The target was a YlxR domain-containing protein.

Target sequence: MNTIKKTPQRTCVICRTVGSKRGLLRVVRTPEGHVQVDPSGRLSGRGAYLCREGRCLNMALKDNKIEHILKVKISPEDRESLKTAIGEYIKEQAVV

Starting nanobody, numbered sequentially along the chain: QVQLVESGGGLVQAGGSLKVSCAASGRTLSNYTVAWFRQAPGKEREFVSGIDYKGRTSYADSVKGRFTISRDNTKNTVSLQMDSLKPEDTAVYYCAAIPGNPSPLSREEYYAYWGQGTQVTVSS

Modelled complex:
């Protein structure tokens, strides 16, 4: 059902489900070459969107898909930081 | 949702000391990077100090050696001990937080959660 209001749509790079920009988590490659979460969706850099569902988030950490999409090798430190941040976002989704 | 509340601001004489604290509710800060920013009247907000979730600290050059950031995960707080205060340190001090480790941690646009600020005034 189409609505009059415009809502930006993005596609999860893991499962290809379409969702609203607010309903997906953006991961960005910053101009400095670091990979980190982008809660506002406003940071400069190449981005990829993920469902906030734990399955897709865990798959993004295990696979090389994020590295391919962002065209970057994720450092061990950035990978640990991403895992930590993603864990906190999964906990937010568990709110009843 | 993490809610942040700063406390400990006030009026202090130049050369004195003051401790500001950032308390969190809703979530523990143990997996968050926390940073202090400040904004003086007529100036842009600037980075002061940050502490990542691993306990590593960073300081703006203007405060190195005078300010000490620390984290207490038991109290769910991050504190900034400010010694040898100068009139130039007068500002509203804001704490900000984000899960994980933004890099560099000094960029204010990386932070998702912000407190309302606490006023620190240093008189000569």
């Amino acid at each position: 059902m189409n609505t009059i209001k415009k809502t930006p749509q993005r596609t999860c790079v893991i499962c290809r489900t379409v969702g609203s920009k607010r309903g997906l988590l953006r991961v960005v490659r910053t101009p400095e070459g670091h990979v980190q979460v982008d809660p506002s969706g406003r940071l400069s850099g190449r981005g990829a969107y993920l469902c906030r569902e734990g399955r897709c988030l865990n798959m993004a950490l295990k696979d090389n898909k994020i590295e391919h999409i962002l065209k970057v090798k994720i450092s061990p430190e950035d990978r640990e930081s991403l895992k930590t941040a993603i864990g906190e976002y999964i906990k937010e989704q568990a709110v009843v | 949702q993490v809610q942040l509340v700063e406390s400990g601001g006030g009026l202090v004489q130049a050369g004195g000391s003051l401790k500001v604290s950032c308390a969190a509710s809703g979530r523990t800060l143990s997996n968050y990077t926390v940073a202090w920013f400040r904004q003086a009247p007529g100036k842009e907000r600037e980075f002061v100090s940050g502490i990542d979730y691993k306990g590593r600290t960073s300081y703006a050059d203007s405060v190195k050696g005078r300010f000490t950031i620390s984290r207490d995960n038991t109290k769910n707080t991050v504190s900034l001990q400010m010694d040898s205060l100068k009139p130039e340190d007068t500002a509203v001090y804001y704490c900000a937080a984000i899960p994980g480790n933004p890099s560099p941690l000094s960029r204010e646009e990386y932070y998702a959660y912000w407190g309302q600020g606490t006023q620190v005034t240093v008189s000569s």

All structures and binding effects described here were predicted by computer, and none was measured.

Round 1 combined Arg27Asp, Tyr53Trp and Gly100Trp in the nanobody. Arg27 had formed a salt bridge with target Glu88 and touched Lys91, Tyr53 had rested against Ser81 and Thr84, and Gly100 had grazed Ser81, Thr84 and Ala85. The variant ranked far worse than the starting baseline and could not be placed reliably. Charge repulsion from Glu88 or crowding by either tryptophan may have contributed.

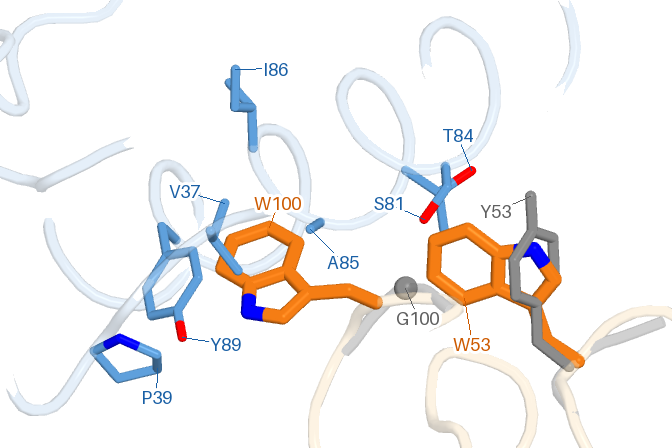
Gly100Trp and Tyr53Trp overlaid on the baseline pose near target Ser81, Thr84 and Ala85, with old side chains gray, new ones orange and target residues blue. These views use one predicted model apiece and draw its polar contacts as dashes; some don't hold up in repeat predictions, and the text doesn't count them.

Round 2 paired Asn31Thr with Tyr113Phe. Asn31 had contacted target Thr84 and hydrogen-bonded to Glu88, while Tyr113 had hydrogen-bonded to Glu92. Computed binding went down. Thr31 kept the asparagine's contacts, but Phe113 lacked the hydroxyl needed to bond with Glu92. That loss was the visible difference, though neither substitution was tested alone.

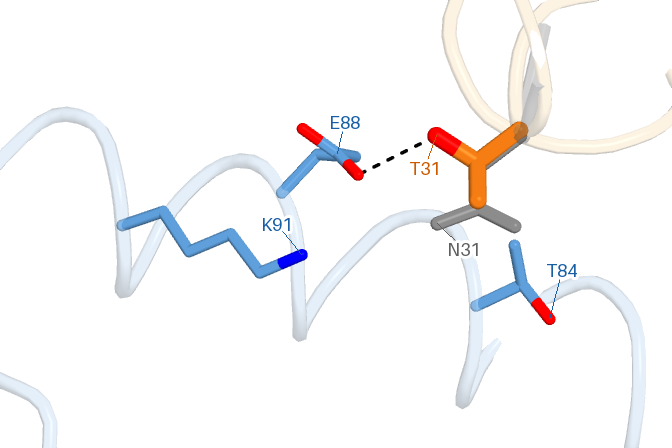
Asn31Thr beside target Thr84, Glu88 and Lys91.

In round 3, Gly100Gln and Pro102Gln replaced CDR3 residues that only skimmed the target, the glycine along the Ser81 helix and the proline at Gln36. The modelled interface deteriorated sharply, leaving no dependable pose. Glycine and proline both shape loops, so CDR3 may have lost its fit.

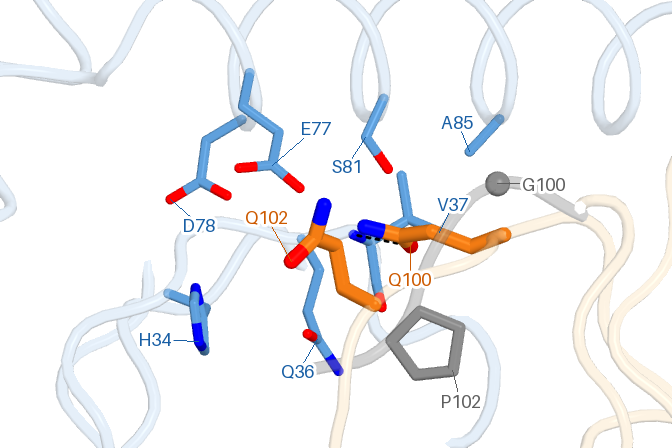
Gly100Gln and Pro102Gln near target Gln36, Ser81 and Ala85.

Round 4 introduced Tyr53Leu, Pro99Phe and Ala112Met. Tyr53 had lain against target Ser81 and Thr84, Pro99 against Ala85, Glu88 and Tyr89, and Ala112 against Pro39. This design scored far below the baseline, and its position was uncertain. Larger side chains at two close contacts may have held the nanobody away.

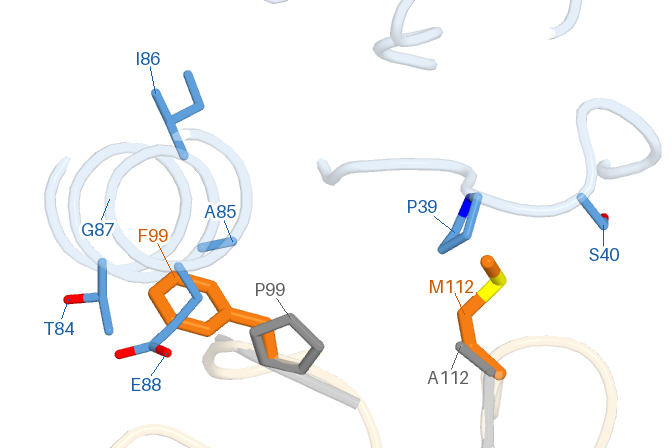
Pro99Phe and Ala112Met overlaid on the baseline pose near target Pro39, Ala85 and Glu88.

Round 5 tested Ile98Val and Ser103Lys in CDR3. Ile98 had touched target Val37 and Pro39, and Ser103 had hydrogen-bonded to His34 and, through its backbone, to Gln36. Computed binding went up, and both substitutions entered the baseline. Lys103 gave up the hydrogen bond to His34 but still lay against it, kept the Gln36 bond and formed salt bridges with Glu77 and Asp78. Val98 made only faint contact, so a long, positive side chain reaching that acidic pair was the likelier source of the gain.

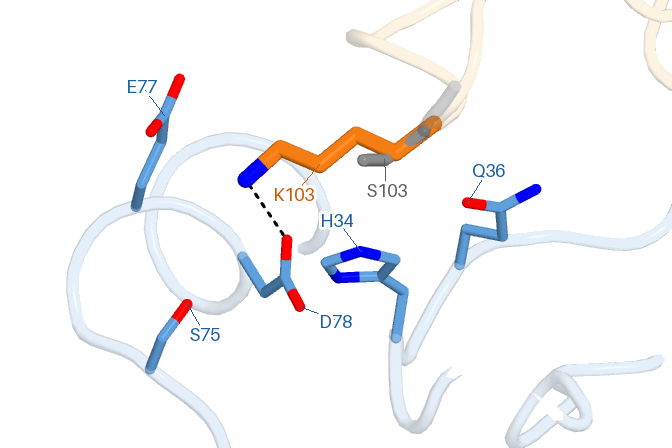
Ser103Lys among target His34, Gln36, Glu77 and Asp78.

In round 6, Tyr32Phe removed the hydroxyl from a CDR1 ring lying against target Glu88. The variant ranked about level with the baseline and was not kept. Phe32 made the same contact, suggesting that the hydroxyl added little. Nearby, nanobody Arg27 exchanged a hydrogen bond to the target's Lys91 backbone for bonds with Glu88.

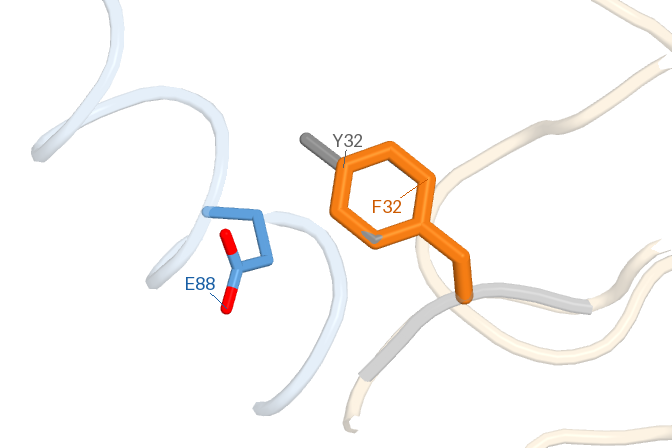
Tyr32Phe beside target Glu88.

Round 7 combined Asn31Asp, at the hydrogen bond to target Glu88, with Pro102Arg, at a marginal contact with Gln36. By the model, the variant was far less likely to bind, and no trustworthy complex emerged. Aspartate may have repelled Glu88, or removing the proline may have loosened CDR3.

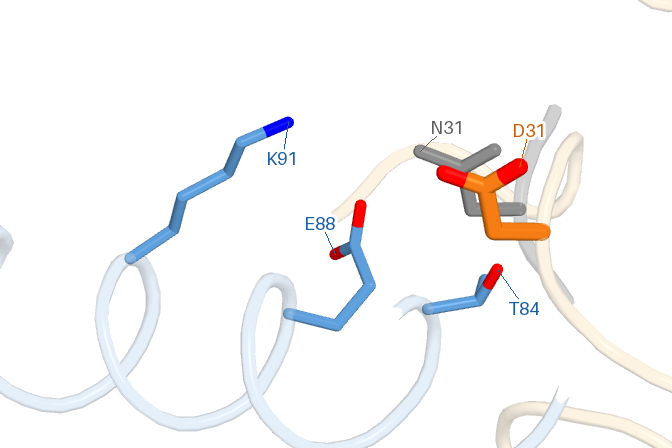
Asn31Asp near target Thr84, Glu88 and Lys91.

Round 8 made the substitutions Asn31Gly, Val98Ile and Arg107Val. Asn31 had engaged target Thr84 and Glu88, whereas Val98 had only brushed Pro39 and Tyr89, and Arg107 had been just within reach of Glu32. The design ranked worse. Ile98 regained its contacts with Val37 and Pro39, but Gly31 lost the hydrogen bond, Val107 made no lasting contact, and nanobody Glu109 left target Leu43. These losses plausibly outweighed the restored packing.

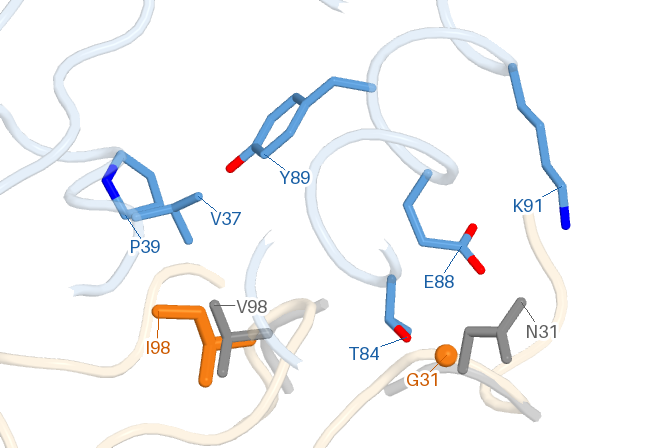
Asn31Gly and Val98Ile with target Val37, Pro39, Thr84 and Glu88.

In round 9, Tyr110Ala shortened a CDR3 side chain that had rested on target Gln36 and Leu43. The modelled interface improved, and this became the baseline. Ala110 still touched Leu43, while neighbouring Glu109 moved from Leu43 to Arg42 and gained a backbone hydrogen bond to Ser40. Removing the ring apparently let CDR3 settle against this target loop.

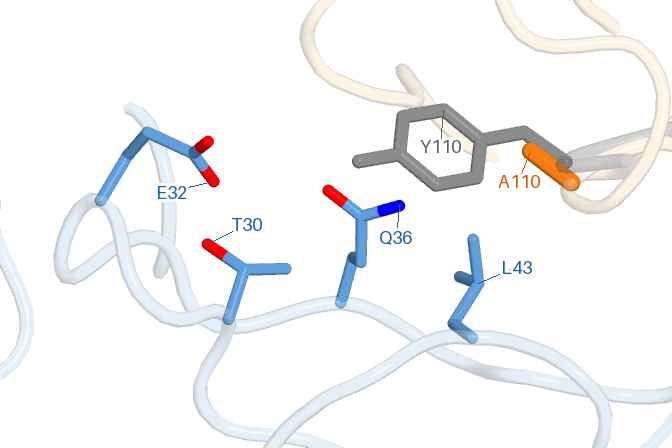
Tyr110Ala near target Gln36 and Leu43.

Round 10 applied Lys103Gly and Ala110Tyr, where the lysine had bridged target Glu77 and Asp78 and the alanine had touched Leu43. Computed binding fell steeply. Gly103 lost both salt bridges. Tyr110 kept Leu43 and hydrogen-bonded to target Glu32, but nanobody Val98 lost its contact with Pro39, as did Glu109 with Arg42. Lost charge pairing and renewed bulk probably both counted.

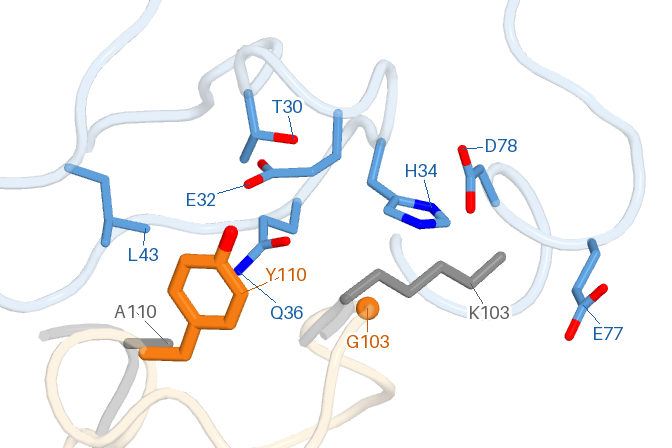
Lys103Gly and Ala110Tyr with target Glu32, Leu43, Glu77 and Asp78.

Round 11 tested Leu29Ile at a CDR1 position without persistent target contact. It scored about the same and was not retained. Ile29 also stayed clear of the target, consistent with a conservative exchange outside the interface.

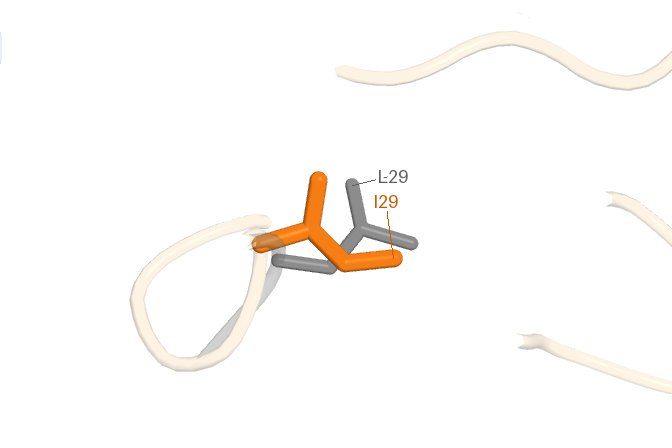
Leu29Ile, with no target residue close enough to draw.

In round 12, Val98Tyr enlarged the residue touching target Pro39. Computed binding was essentially unchanged, so valine remained. Tyr98 contacted Val37 and Pro39 and hydrogen-bonded to the Val37 backbone. Nanobody Glu108 and Tyr111 also gained backbone hydrogen bonds to target Arg42, and Ala112 reached Ser40. Why these additions brought no benefit was unclear.

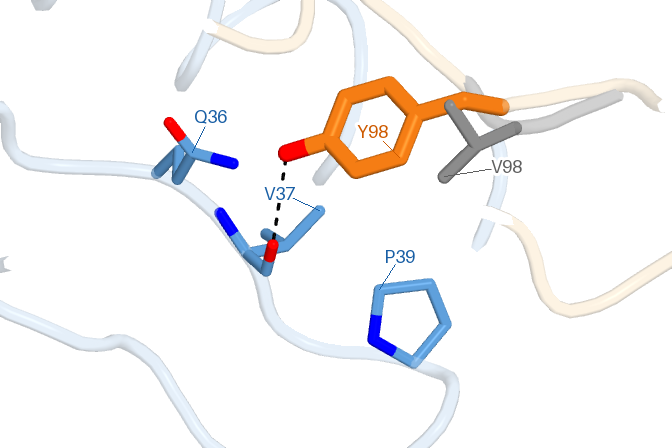
Val98Tyr beside target Val37 and Pro39.

Round 13 paired Arg27Gly with Arg56Met. Arg27 had formed a salt bridge with target Glu88 and contacted Lys91 and Glu92, while Arg56 had bridged to Glu77. The ranking hardly moved, and the baseline stood. Neither replacement maintained a target contact, suggesting that these salt bridges were dispensable, perhaps because they were exposed to water.

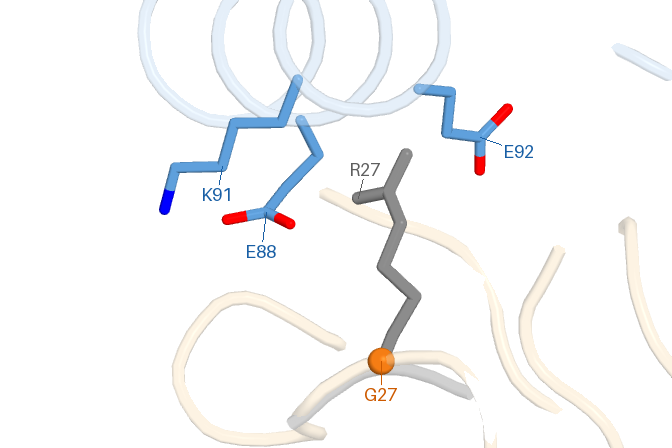
Arg27Gly near target Glu88, Lys91 and Glu92.

Round 14 combined Leu29Ile, Asn101Ser and Glu108Pro. Of the original residues, only Asn101 had consistently engaged the target, through a backbone hydrogen bond to Ser81. The variant scored above the baseline, and all three substitutions were carried forward. Ser101 kept that bond and the other two remained out of contact, so the contacts did not explain the gain. Leu29Ile had been neutral alone, which pointed toward the CDR3 pair, possibly through an effect on loop shape.

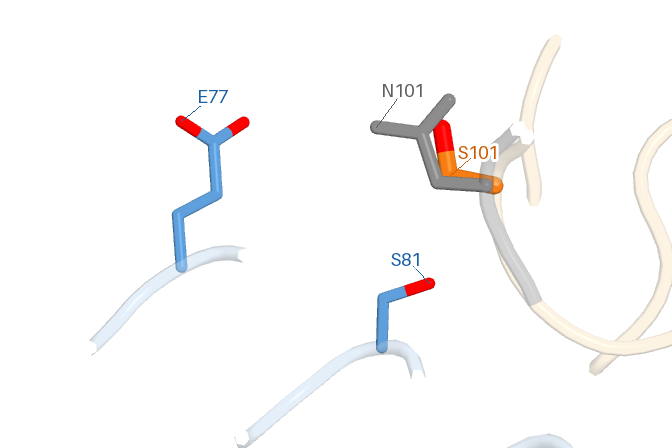
Asn101Ser near target Glu77 and Ser81.

In round 15, Lys103Gly alone removed the side chain that lay against target His34 and bridged Glu77 and Asp78. The design was less likely to bind, by the model. Gly103 merely grazed Gln36, and a new backbone hydrogen bond from nanobody Pro102 to Gln36 did not compensate. This isolated the lysine's value and supported the interpretation of round 5.

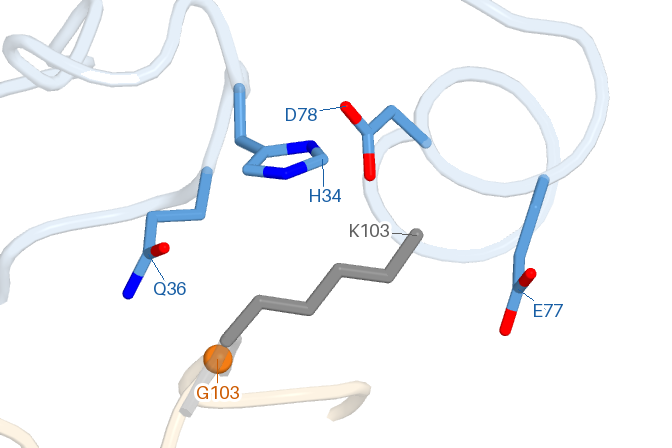
Lys103Gly with target His34, Gln36, Glu77 and Asp78.

Round 16 introduced Tyr53Ser, Glu109His and Ala110Trp. Tyr53 had contacted target Ser81 and Thr84, Glu109 had engaged Ser40 and Arg42, and Ala110 had touched Leu43. The modelled interface deteriorated greatly. His109 preserved the glutamate's contacts, and Trp110 spread across Val28, Thr30, Gln36, Asp38 and Leu43. However, Ser53 lost touch with the target and nanobody Val98 left Pro39. Losing the CDR2 ring, displacing CDR3 with tryptophan, or both could have been responsible.

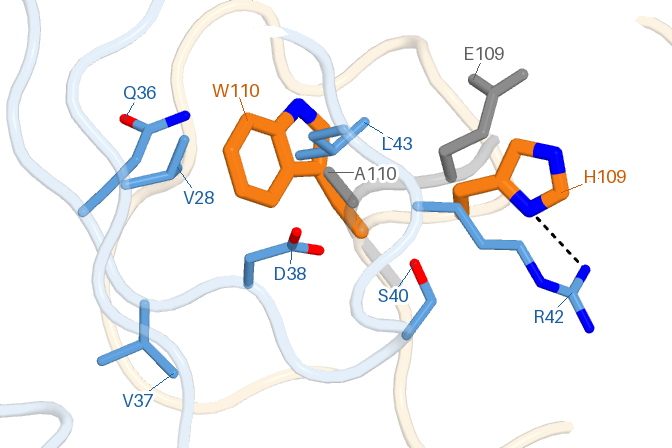
Ala110Trp and Glu109His near target Gln36, Ser40, Arg42 and Leu43.

Round 17 tested Pro99Ala and Tyr113Arg, where the proline had sat against target Ala85, Glu88 and Tyr89 and the tyrosine had hydrogen-bonded to Glu92. The variant scored on a par with the baseline and was set aside. Ala99 retained Ala85 and Glu88, while Arg113 made no stable contact. A small residue thus seemed adequate at 99, and the apparent tolerance for losing the Glu92 bond cast doubt on that explanation for round 2.

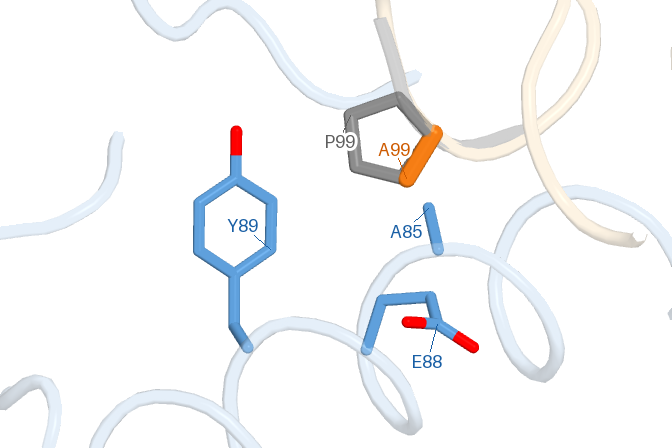
Pro99Ala beside target Ala85, Glu88 and Tyr89.

Round 18 combined Lys54Leu, Pro99Arg and Gly100Asp. Lys54 had formed a salt bridge with target Glu80, Pro99 had rested on the helix bearing Ala85, and Gly100 had skimmed Ser81 and Ala85. The design ranked far worse and had no reliable placement. Larger, charged residues may not have fitted against the helix, although the loss of Lys54 could also have mattered.

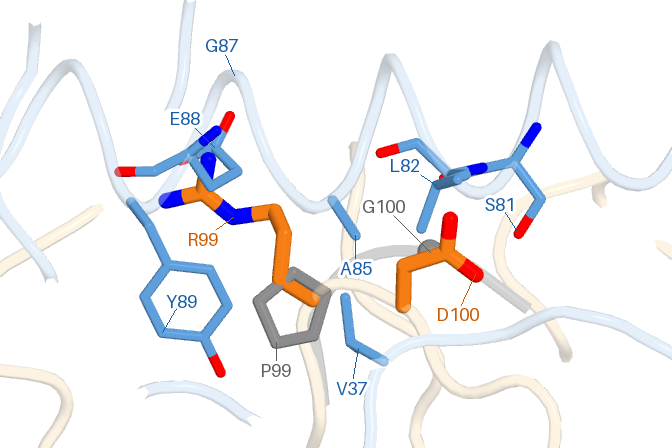
Pro99Arg and Gly100Asp overlaid on the baseline pose near target Ser81, Ala85, Glu88 and Tyr89.

The best design was the round 14 baseline, carrying Leu29Ile, Ile98Val, Asn101Ser, Ser103Lys, Glu108Pro and Tyr110Ala. It ranked far better than the starting nanobody and had a confidently predicted interface.

Final sequence: QVQLVESGGGLVQAGGSLKVSCAASGRTISNYTVAWFRQAPGKEREFVSGIDYKGRTSYADSVKGRFTISRDNTKNTVSLQMDSLKPEDTAVYYCAAVPGSPKPLSRPEAYAYWGQGTQVTVSS

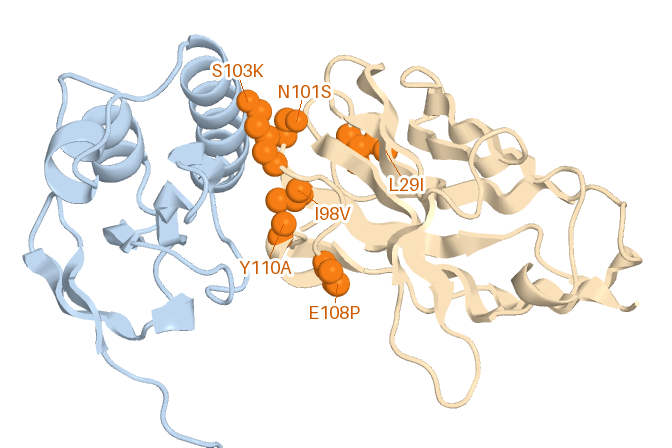
The final complex, with the target pale blue, the nanobody pale orange and substituted side chains as orange spheres.

The predictions favored a nanobody whose CDR3 lay closely against the target's Glu77–Glu92 helical face and the segment from His34 to Leu43. The clearest preferences, each supported by a single substitution, were lysine at nanobody position 103, reaching target Glu77 and Asp78, and a small residue at 110, beside Leu43. Ser101 and Pro108 were favored together, for uncertain reasons.

On evidence from combined substitutions, the predictions also favored keeping nanobody Asn31 at target Glu88, Tyr53 against Ser81 and Thr84, proline or alanine at 99, Gly100 and Pro102. Bulk at 99 or 100 and acidic residues facing Glu88 appeared only in poorly ranked designs and seemed best avoided. Nanobody positions 32 and 98 tolerated the alternatives tested alone, Arg27 and Arg56 appeared expendable, and additional contacts did not by themselves raise predicted binding.